Shaping a minibinder against the sulfur carrier protein ThiS

A phenylalanine on a surface loop was the most distinctive residue of the site studied on the target, the bacterial sulfur carrier protein ThiS. Around it lay strands bearing alanine, valine and isoleucine, loops containing proline and threonine, and a helix carrying an arginine.

The target sequence was: MNVVINQAPHDLPDGATVADAIARIAARPPFAVAVNTTFVPRTRHAVHTLHDGDRVEIIAPVTGG

The starting minibinder, 89 residues long, was: MSREEKIKLIKEFLKRLIKEFGRKTKGKPVSETLIKLFRKKVDEILKNADKFNLEKAEKNLELMPDPKDESPDFDLLELIVILKVGLEQ

Predicted complex (target, then binder):
Amino acid sequence: MNVVINQAPHDLPDGATVADAIARIAARPPFAVAVNTTFVPRTRHAVHTLHDGDRVEIIAPVTGG
Amino acid sequence: MSREEKIKLIKEFLKRLIKEFGRKTKGKPVSETLIKLFRKKVDEILKNADKFNLEKAEKNLELMPDPKDESPDFDLLELIVILKVGLEQ
Repeated sequence: MNVVINQAPHDLPDGATVADAIARIAARPPFAVAVNTTFVPRTRHAVHTLHDGDRVEIIAPVTGG
Repeated sequence: MSREEKIKLIKEFLKRLIKEFGRKTKGKPVSETLIKLFRKKVDEILKNADKFNLEKAEKNLELMPDPKDESPDFDLLELIVILKVGLEQ
């Protein structure tokens, strides 16, 4: 499936979670996430399933862009 | 609601949020970079108050986990995200 992570397109396996998106861009803790303008608390990153066309924003103190 | 009334409600929300964060993180180091980002986002919200969805931000704040046993940088980053998405509608 195709998602947008920090304004860049990525292809993730079907059934991927927010945790998988974090790993895809190699974000290091601490970070915080929203999907489609909805806040996803850190306790739900591993269970929040992504869908095709989702827009994921991952905020960290030092993001490579 | 008038713009002035909305700004007052937003300021009250931000004051409550800052007080609760400060009480829970007292004595723990917090990243200066994140404090600057948070302050910048607050200033942006006050300048663009008509675009800020306060109801959405309040609902998102209820989703935040208990900050116990973790770095306060996690909480501050989640607050920054909550404020950011409140502006994006």

All structures and binding outcomes described here were computed, and none was measured experimentally. The starting binder met the target mainly through its third and fourth helices and the loop between them. Each mutant carried a substitution in the binder and was made from, and compared with, the running best.

Binding was evaluated for Lys56→Arg, which was predicted to help. In helix 3, the lysine had hydrogen-bonded to target Thr37, including its backbone, whereas the arginine rested against that residue. Nearby, binder Asn60 gained hydrogen bonds to the backbone of target Thr37 and Phe39 and a contact with Thr38, while binder Pro65 lost touch with target Arg42 and Thr43. The benefit may therefore have come through better seating of Asn60. The substitution was carried forward.

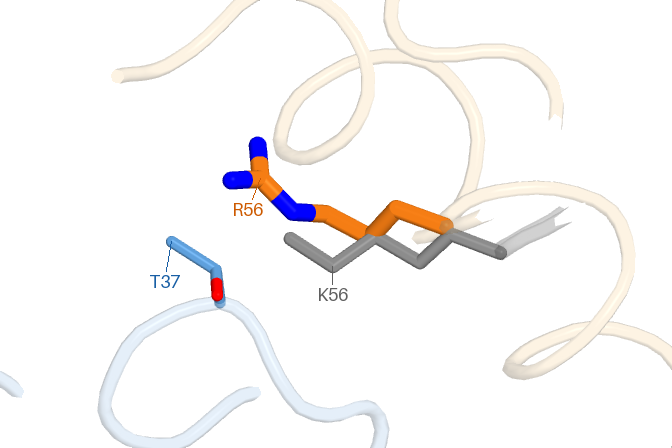
Lys56→Arg beside target Thr37, with the old side chain in gray, the new one in orange and the target in blue. Throughout, dashed lines are the polar contacts of just the one model drawn; the discussion ignores those that don't recur across predictions.

According to the model, Ile82→Arg greatly decreased binding. The isoleucine, in helix 4, had lain against target Phe39, and the mutant could not be placed on the target with confidence. A long, charged side chain was probably a poor match for this nonpolar contact, and the isoleucine was retained.

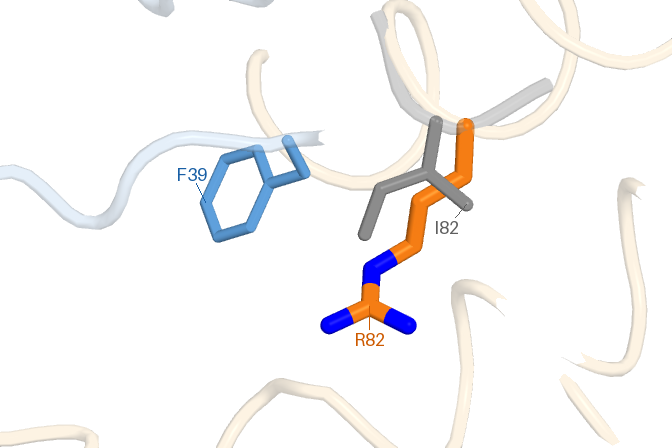
Ile82→Arg beside target Phe39.

The Leu63→Trp mutant was expected to bind about as tightly as the running best. The leucine in helix 3 had touched target Phe39, and the tryptophan reached Pro41 as well. Binder Pro65 regained target Arg42 and Thr43, while binder Val81 exchanged target Phe39 for Ala34. These rearrangements brought no net advantage, so the leucine stayed.

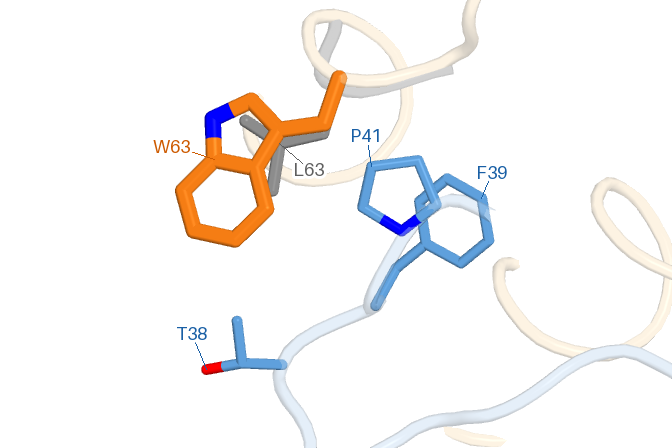
Leu63→Trp with target Thr38, Phe39 and Pro41.

When Ile82→Met was evaluated, it hurt predicted binding. Unlike the isoleucine, which had pressed against target Phe39, the methionine found no lasting contact, and binder Leu63 also lost its hold on that ring. Nonpolar character alone thus seemed insufficient, perhaps because a flexible chain could not reproduce the compact, branched shape of isoleucine. The mutant was set aside.

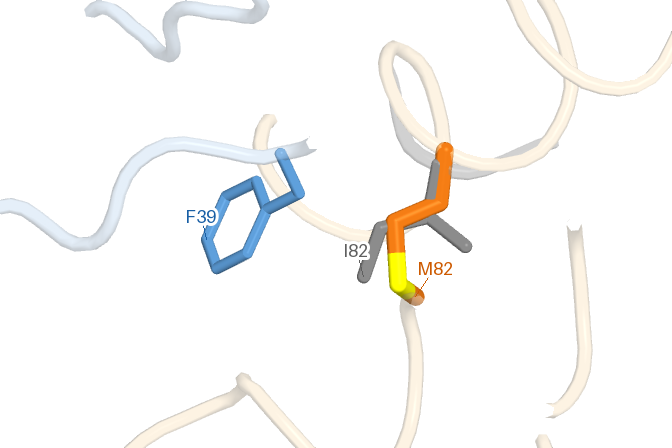
Ile82→Met beside target Phe39.

In the model, Val81→Ile increased binding to the target. The valine in helix 4 had contacted target Ala32, Val33, Phe39 and Ile59, and the isoleucine kept these while extending to Ala34 and Glu57. Binder Ile80 also met target Ile59, although binder Glu78 left target Ala32. The added carbon plausibly filled space above the small side chains of the target's strands, and this mutant became the running best.

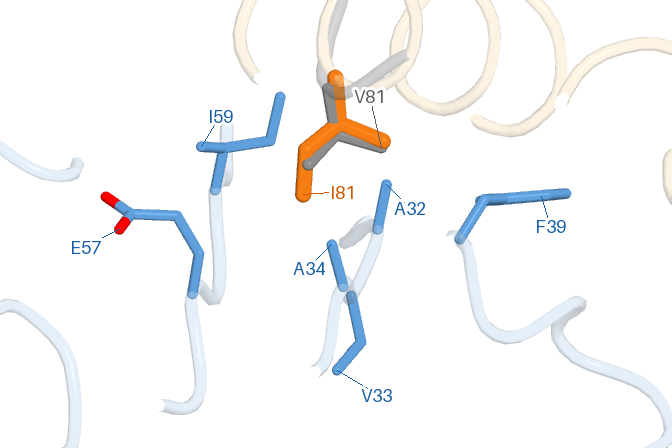
Val81→Ile among target Ala32, Val33, Ala34, Phe39, Glu57 and Ile59.

Compared with this new running best, Asp75→Trp was expected to bind about equally well. The aspartate in helix 4 had formed a salt bridge with target Arg42, whereas the tryptophan made no consistent contact. Binder Glu78 lost its hydrogen bond to the backbone of that arginine, and binder Pro65 shifted from target Pro41 to Phe39. The salt bridge appeared dispensable, but the substitution offered no gain and was not kept.

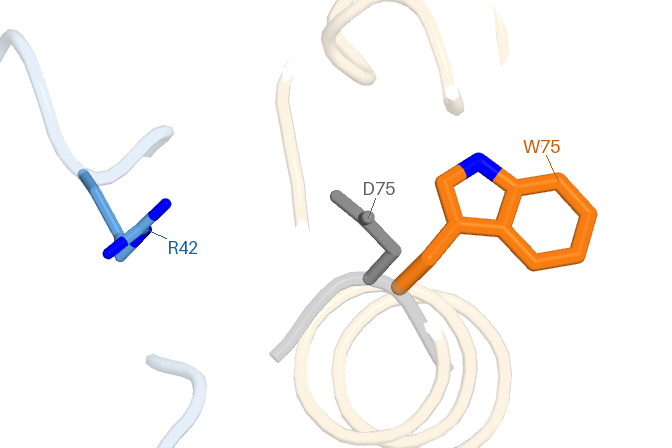
Asp75→Trp beside target Arg42.

Binding was next computed for Glu70→Leu, which neither helped nor hurt. This residue, in the loop between helices 3 and 4, traded a salt bridge with target Arg42 for nonpolar contact with the same residue. Arginine offers a hydrocarbon stem as well as a charge, which may have made the trade an even one. The running best was unchanged.

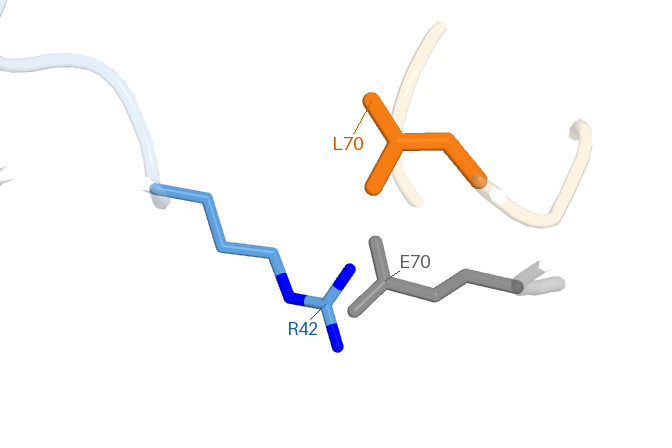
Glu70→Leu beside target Arg42.

According to the model, Glu70→Asp left binding essentially unaffected. The shorter acid kept the negative charge but no longer engaged target Arg42 or any other target residue steadily. Since nothing replaced the salt bridge this time, it had probably contributed little. The glutamate remained.

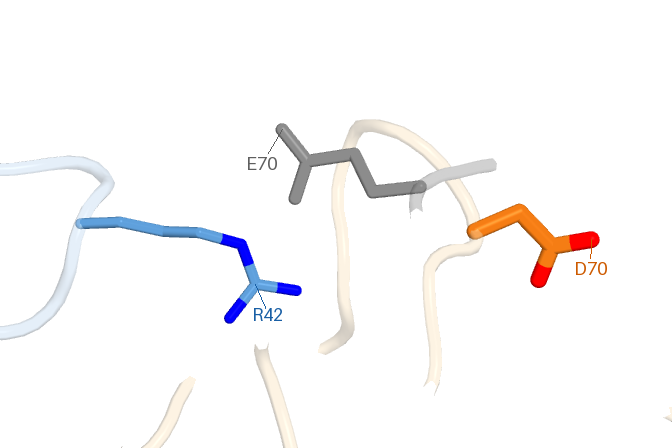
Glu70→Asp beside target Arg42.

The Ile82→Tyr mutant was expected to bind far more weakly than the running best. Where isoleucine had fitted against target Phe39, tyrosine yielded no reliable arrangement of the complex, and it was discarded. Together with the arginine and methionine results, this suggested a space suited to isoleucine and intolerant of longer side chains, whether charged, flexible or aromatic.

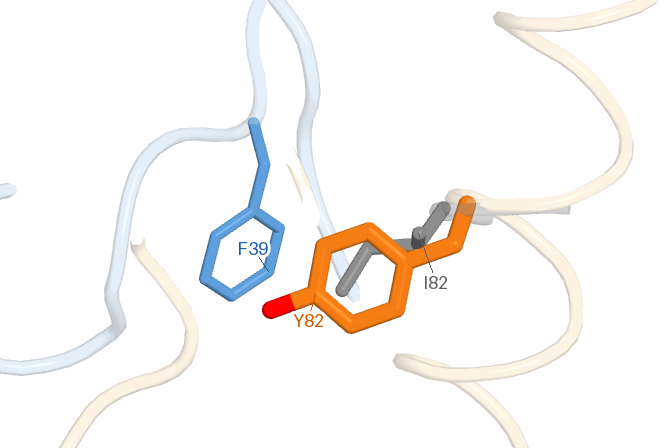
Ile82→Tyr beside target Phe39.

Evaluation of Phe74→Leu showed little change in predicted binding. Near the start of helix 4, the phenylalanine had spanned target Pro29, Pro30 and Arg42, and the leucine gave up Pro29. Binder Glu70 gained packing against target Arg42, while binder Glu78 lost its hydrogen bond to that residue's backbone. An aromatic ring seemed unnecessary here, though the leucine was not adopted.

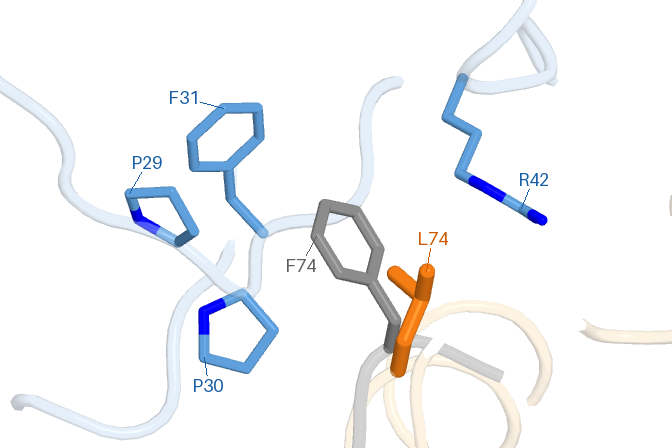
Phe74→Leu with target Pro29, Pro30, Phe31 and Arg42.

The model indicated that Ile80→Val left binding much as it was. Both side chains reached target Ile59 from helix 4, and binder Leu77 added a contact with target Ala32. The smaller branched residue apparently served as well as the larger, and the isoleucine was left in place.

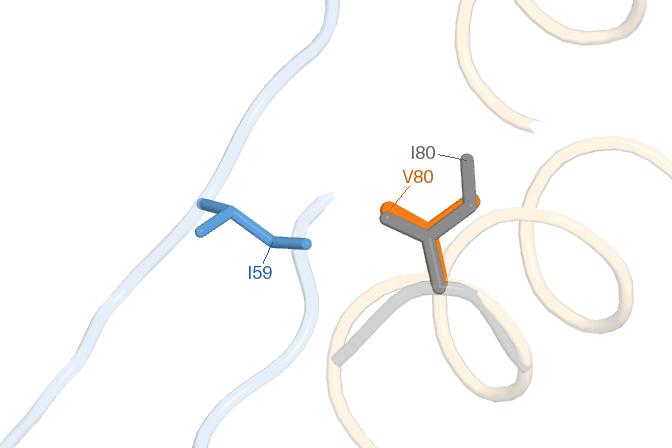
Ile80→Val beside target Ile59.

The Glu70→Gln mutant was expected to hold the target about as tightly as the running best. The neutral amide replaced the salt bridge to target Arg42 with a hydrogen bond. As with leucine and aspartate, the nature of this loop contact seemed to matter little, and the substitution was not carried forward.

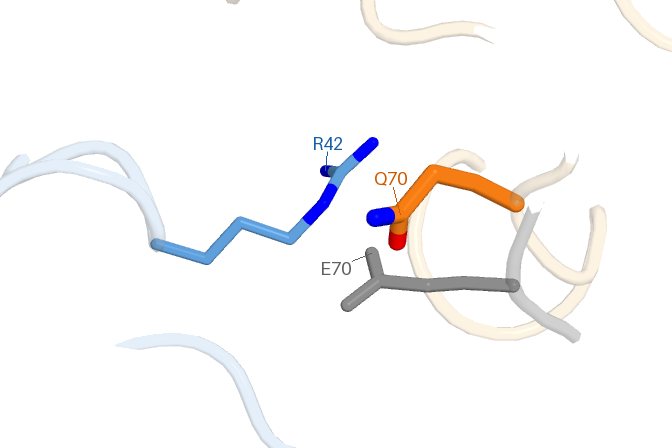
Glu70→Gln beside target Arg42.

Binding was evaluated for Glu78→Ile, which was predicted neither to help nor to hurt. The glutamate in helix 4 had lain against target Phe39 and Arg42, forming a salt bridge with the arginine and a hydrogen bond to its backbone. The isoleucine kept only Phe39. Binder Met64 and Ile81 lost that ring, while binder Pro65 moved onto it from target Pro41. Polar contacts with the arginine again appeared expendable, and the running best stood.

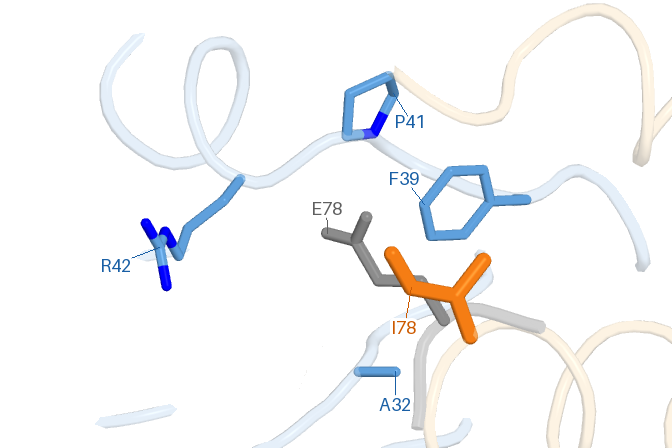
Glu78→Ile with target Ala32, Phe39, Pro41 and Arg42.

In the model, Phe74→Ile had no appreciable effect on binding. The isoleucine still touched target Arg42 but lost the phenylalanine's contacts with Pro29 and Pro30. In agreement with the leucine result, covering these prolines from this position seemed to add little. The phenylalanine stayed.

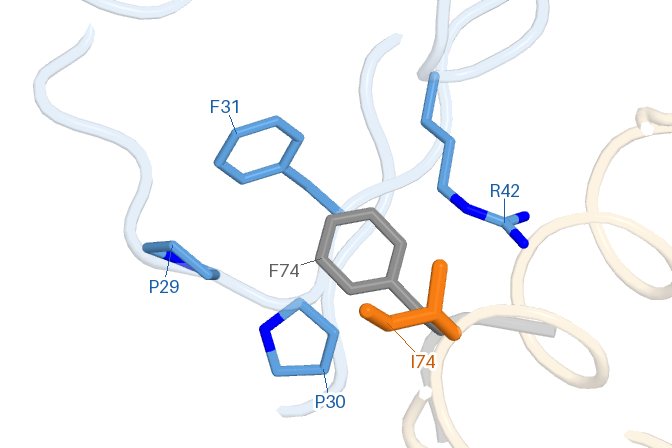
Phe74→Ile with target Pro29, Pro30, Phe31 and Arg42.

For Pro65→Arg, the expected binding was similar to that of the running best. The loop proline had rested on target Pro41 and Thr43, which the new side chain only grazed. Binder Pro67 came against target Arg42, and binder Glu78 lost its hydrogen bond to that residue's backbone. The loop may have adjusted enough to absorb the change, which was not retained.

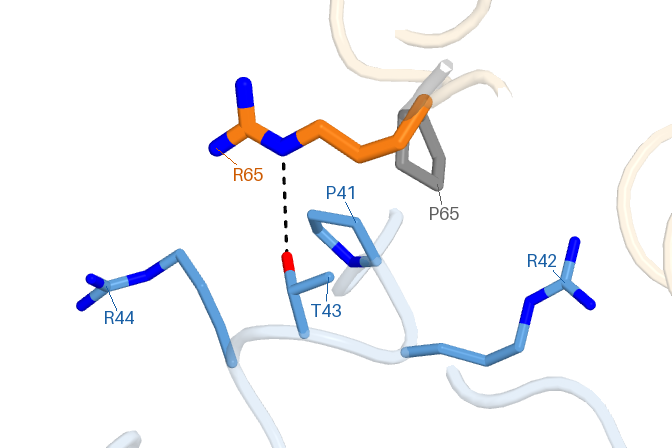
Pro65→Arg with target Pro41, Arg42, Thr43 and Arg44.

When Leu17→Met was evaluated, it helped predicted binding. Neither side chain at this position in helix 1 made sustained contact with the target, so the contacts did not explain the result. An effect on the packing of the binder's own helices was possible but unproven. This mutant became the running best.

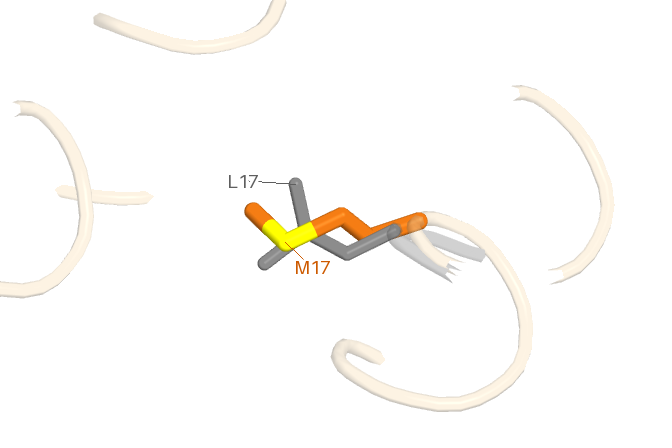
Leu17→Met in the binder, with no target residue near enough to be drawn.

According to the model, Glu78→Trp sharply decreased binding. In the running best the glutamate now lay against target Ala32 and Phe39, and the tryptophan touched the same residues, but binder Leu63 and Ile82 both lost contact with Phe39. Because isoleucine had been tolerated here, the likelier cause was the bulky ring displacing its neighbours, rather than the loss of charge. The mutant was rejected.

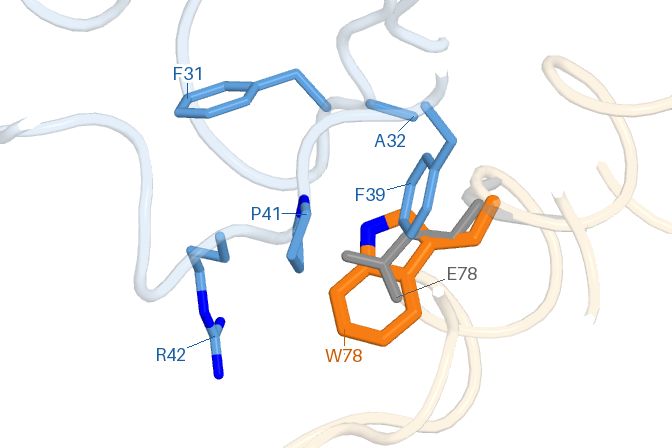
Glu78→Trp with target Phe31, Ala32, Phe39, Pro41 and Arg42.

The Asp73→Leu mutant was expected to bind more weakly than the running best. The aspartate had only brushed target Pro30, whereas the leucine settled against it, and binder Phe74 gained target Phe31. These added contacts did not account for the decline. Aspartate often stabilizes the beginning of a helix and may have done so in helix 4, where it was retained.

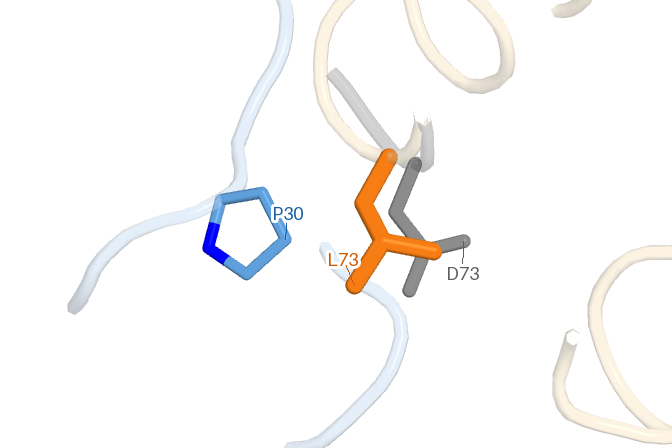
Asp73→Leu beside target Pro30.

The best design overall was Leu17→Met/Lys56→Arg/Val81→Ile, which was predicted to bind far better than the starting design, through a confidently modelled interface.

Its sequence was: MSREEKIKLIKEFLKRMIKEFGRKTKGKPVSETLIKLFRKKVDEILKNADKFNLERAEKNLELMPDPKDESPDFDLLELIIILKVGLEQ

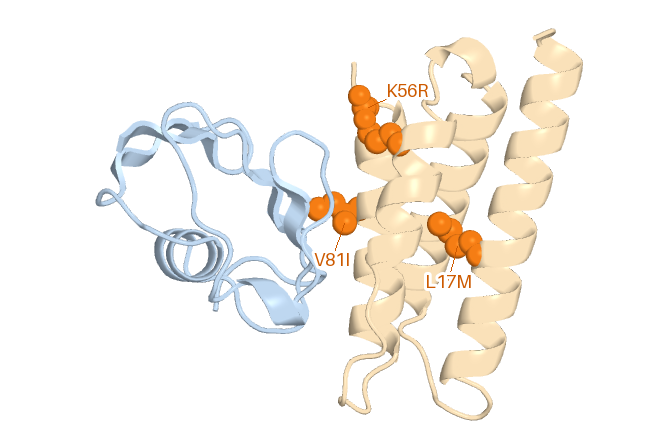
The final complex, with the target in pale blue, the binder in pale orange and the side chains that differ from the start as orange spheres.

Taken together, the predictions favored a binder that enclosed target Phe39 and covered the adjacent strands with closely fitted side chains. Binder Leu63, Met64, Glu78, Ile81 and Ile82 surrounded the ring, and binder Leu77, Ile80 and Ile81 lay over target Ile59. Isoleucine was preferred to valine at position 81 and to every alternative tried at 82. At the polar edge, the favored arrangement had binder Arg56 hydrogen-bonded to target Thr37 in the final complex, and binder Asn60 to the backbone of target Thr37 and Phe39. Methionine was preferred at binder position 17, away from the interface.

Individual salt bridges to target Arg42 appeared optional, and binder positions 63, 65, 70, 74, 75 and 80 accepted the replacements tried without benefit. The predictions argued against longer side chains at binder position 82, against the bulk of tryptophan at 78, and against exchanging Asp73 for leucine. Above all, they favored preserving the close fit around target Phe39.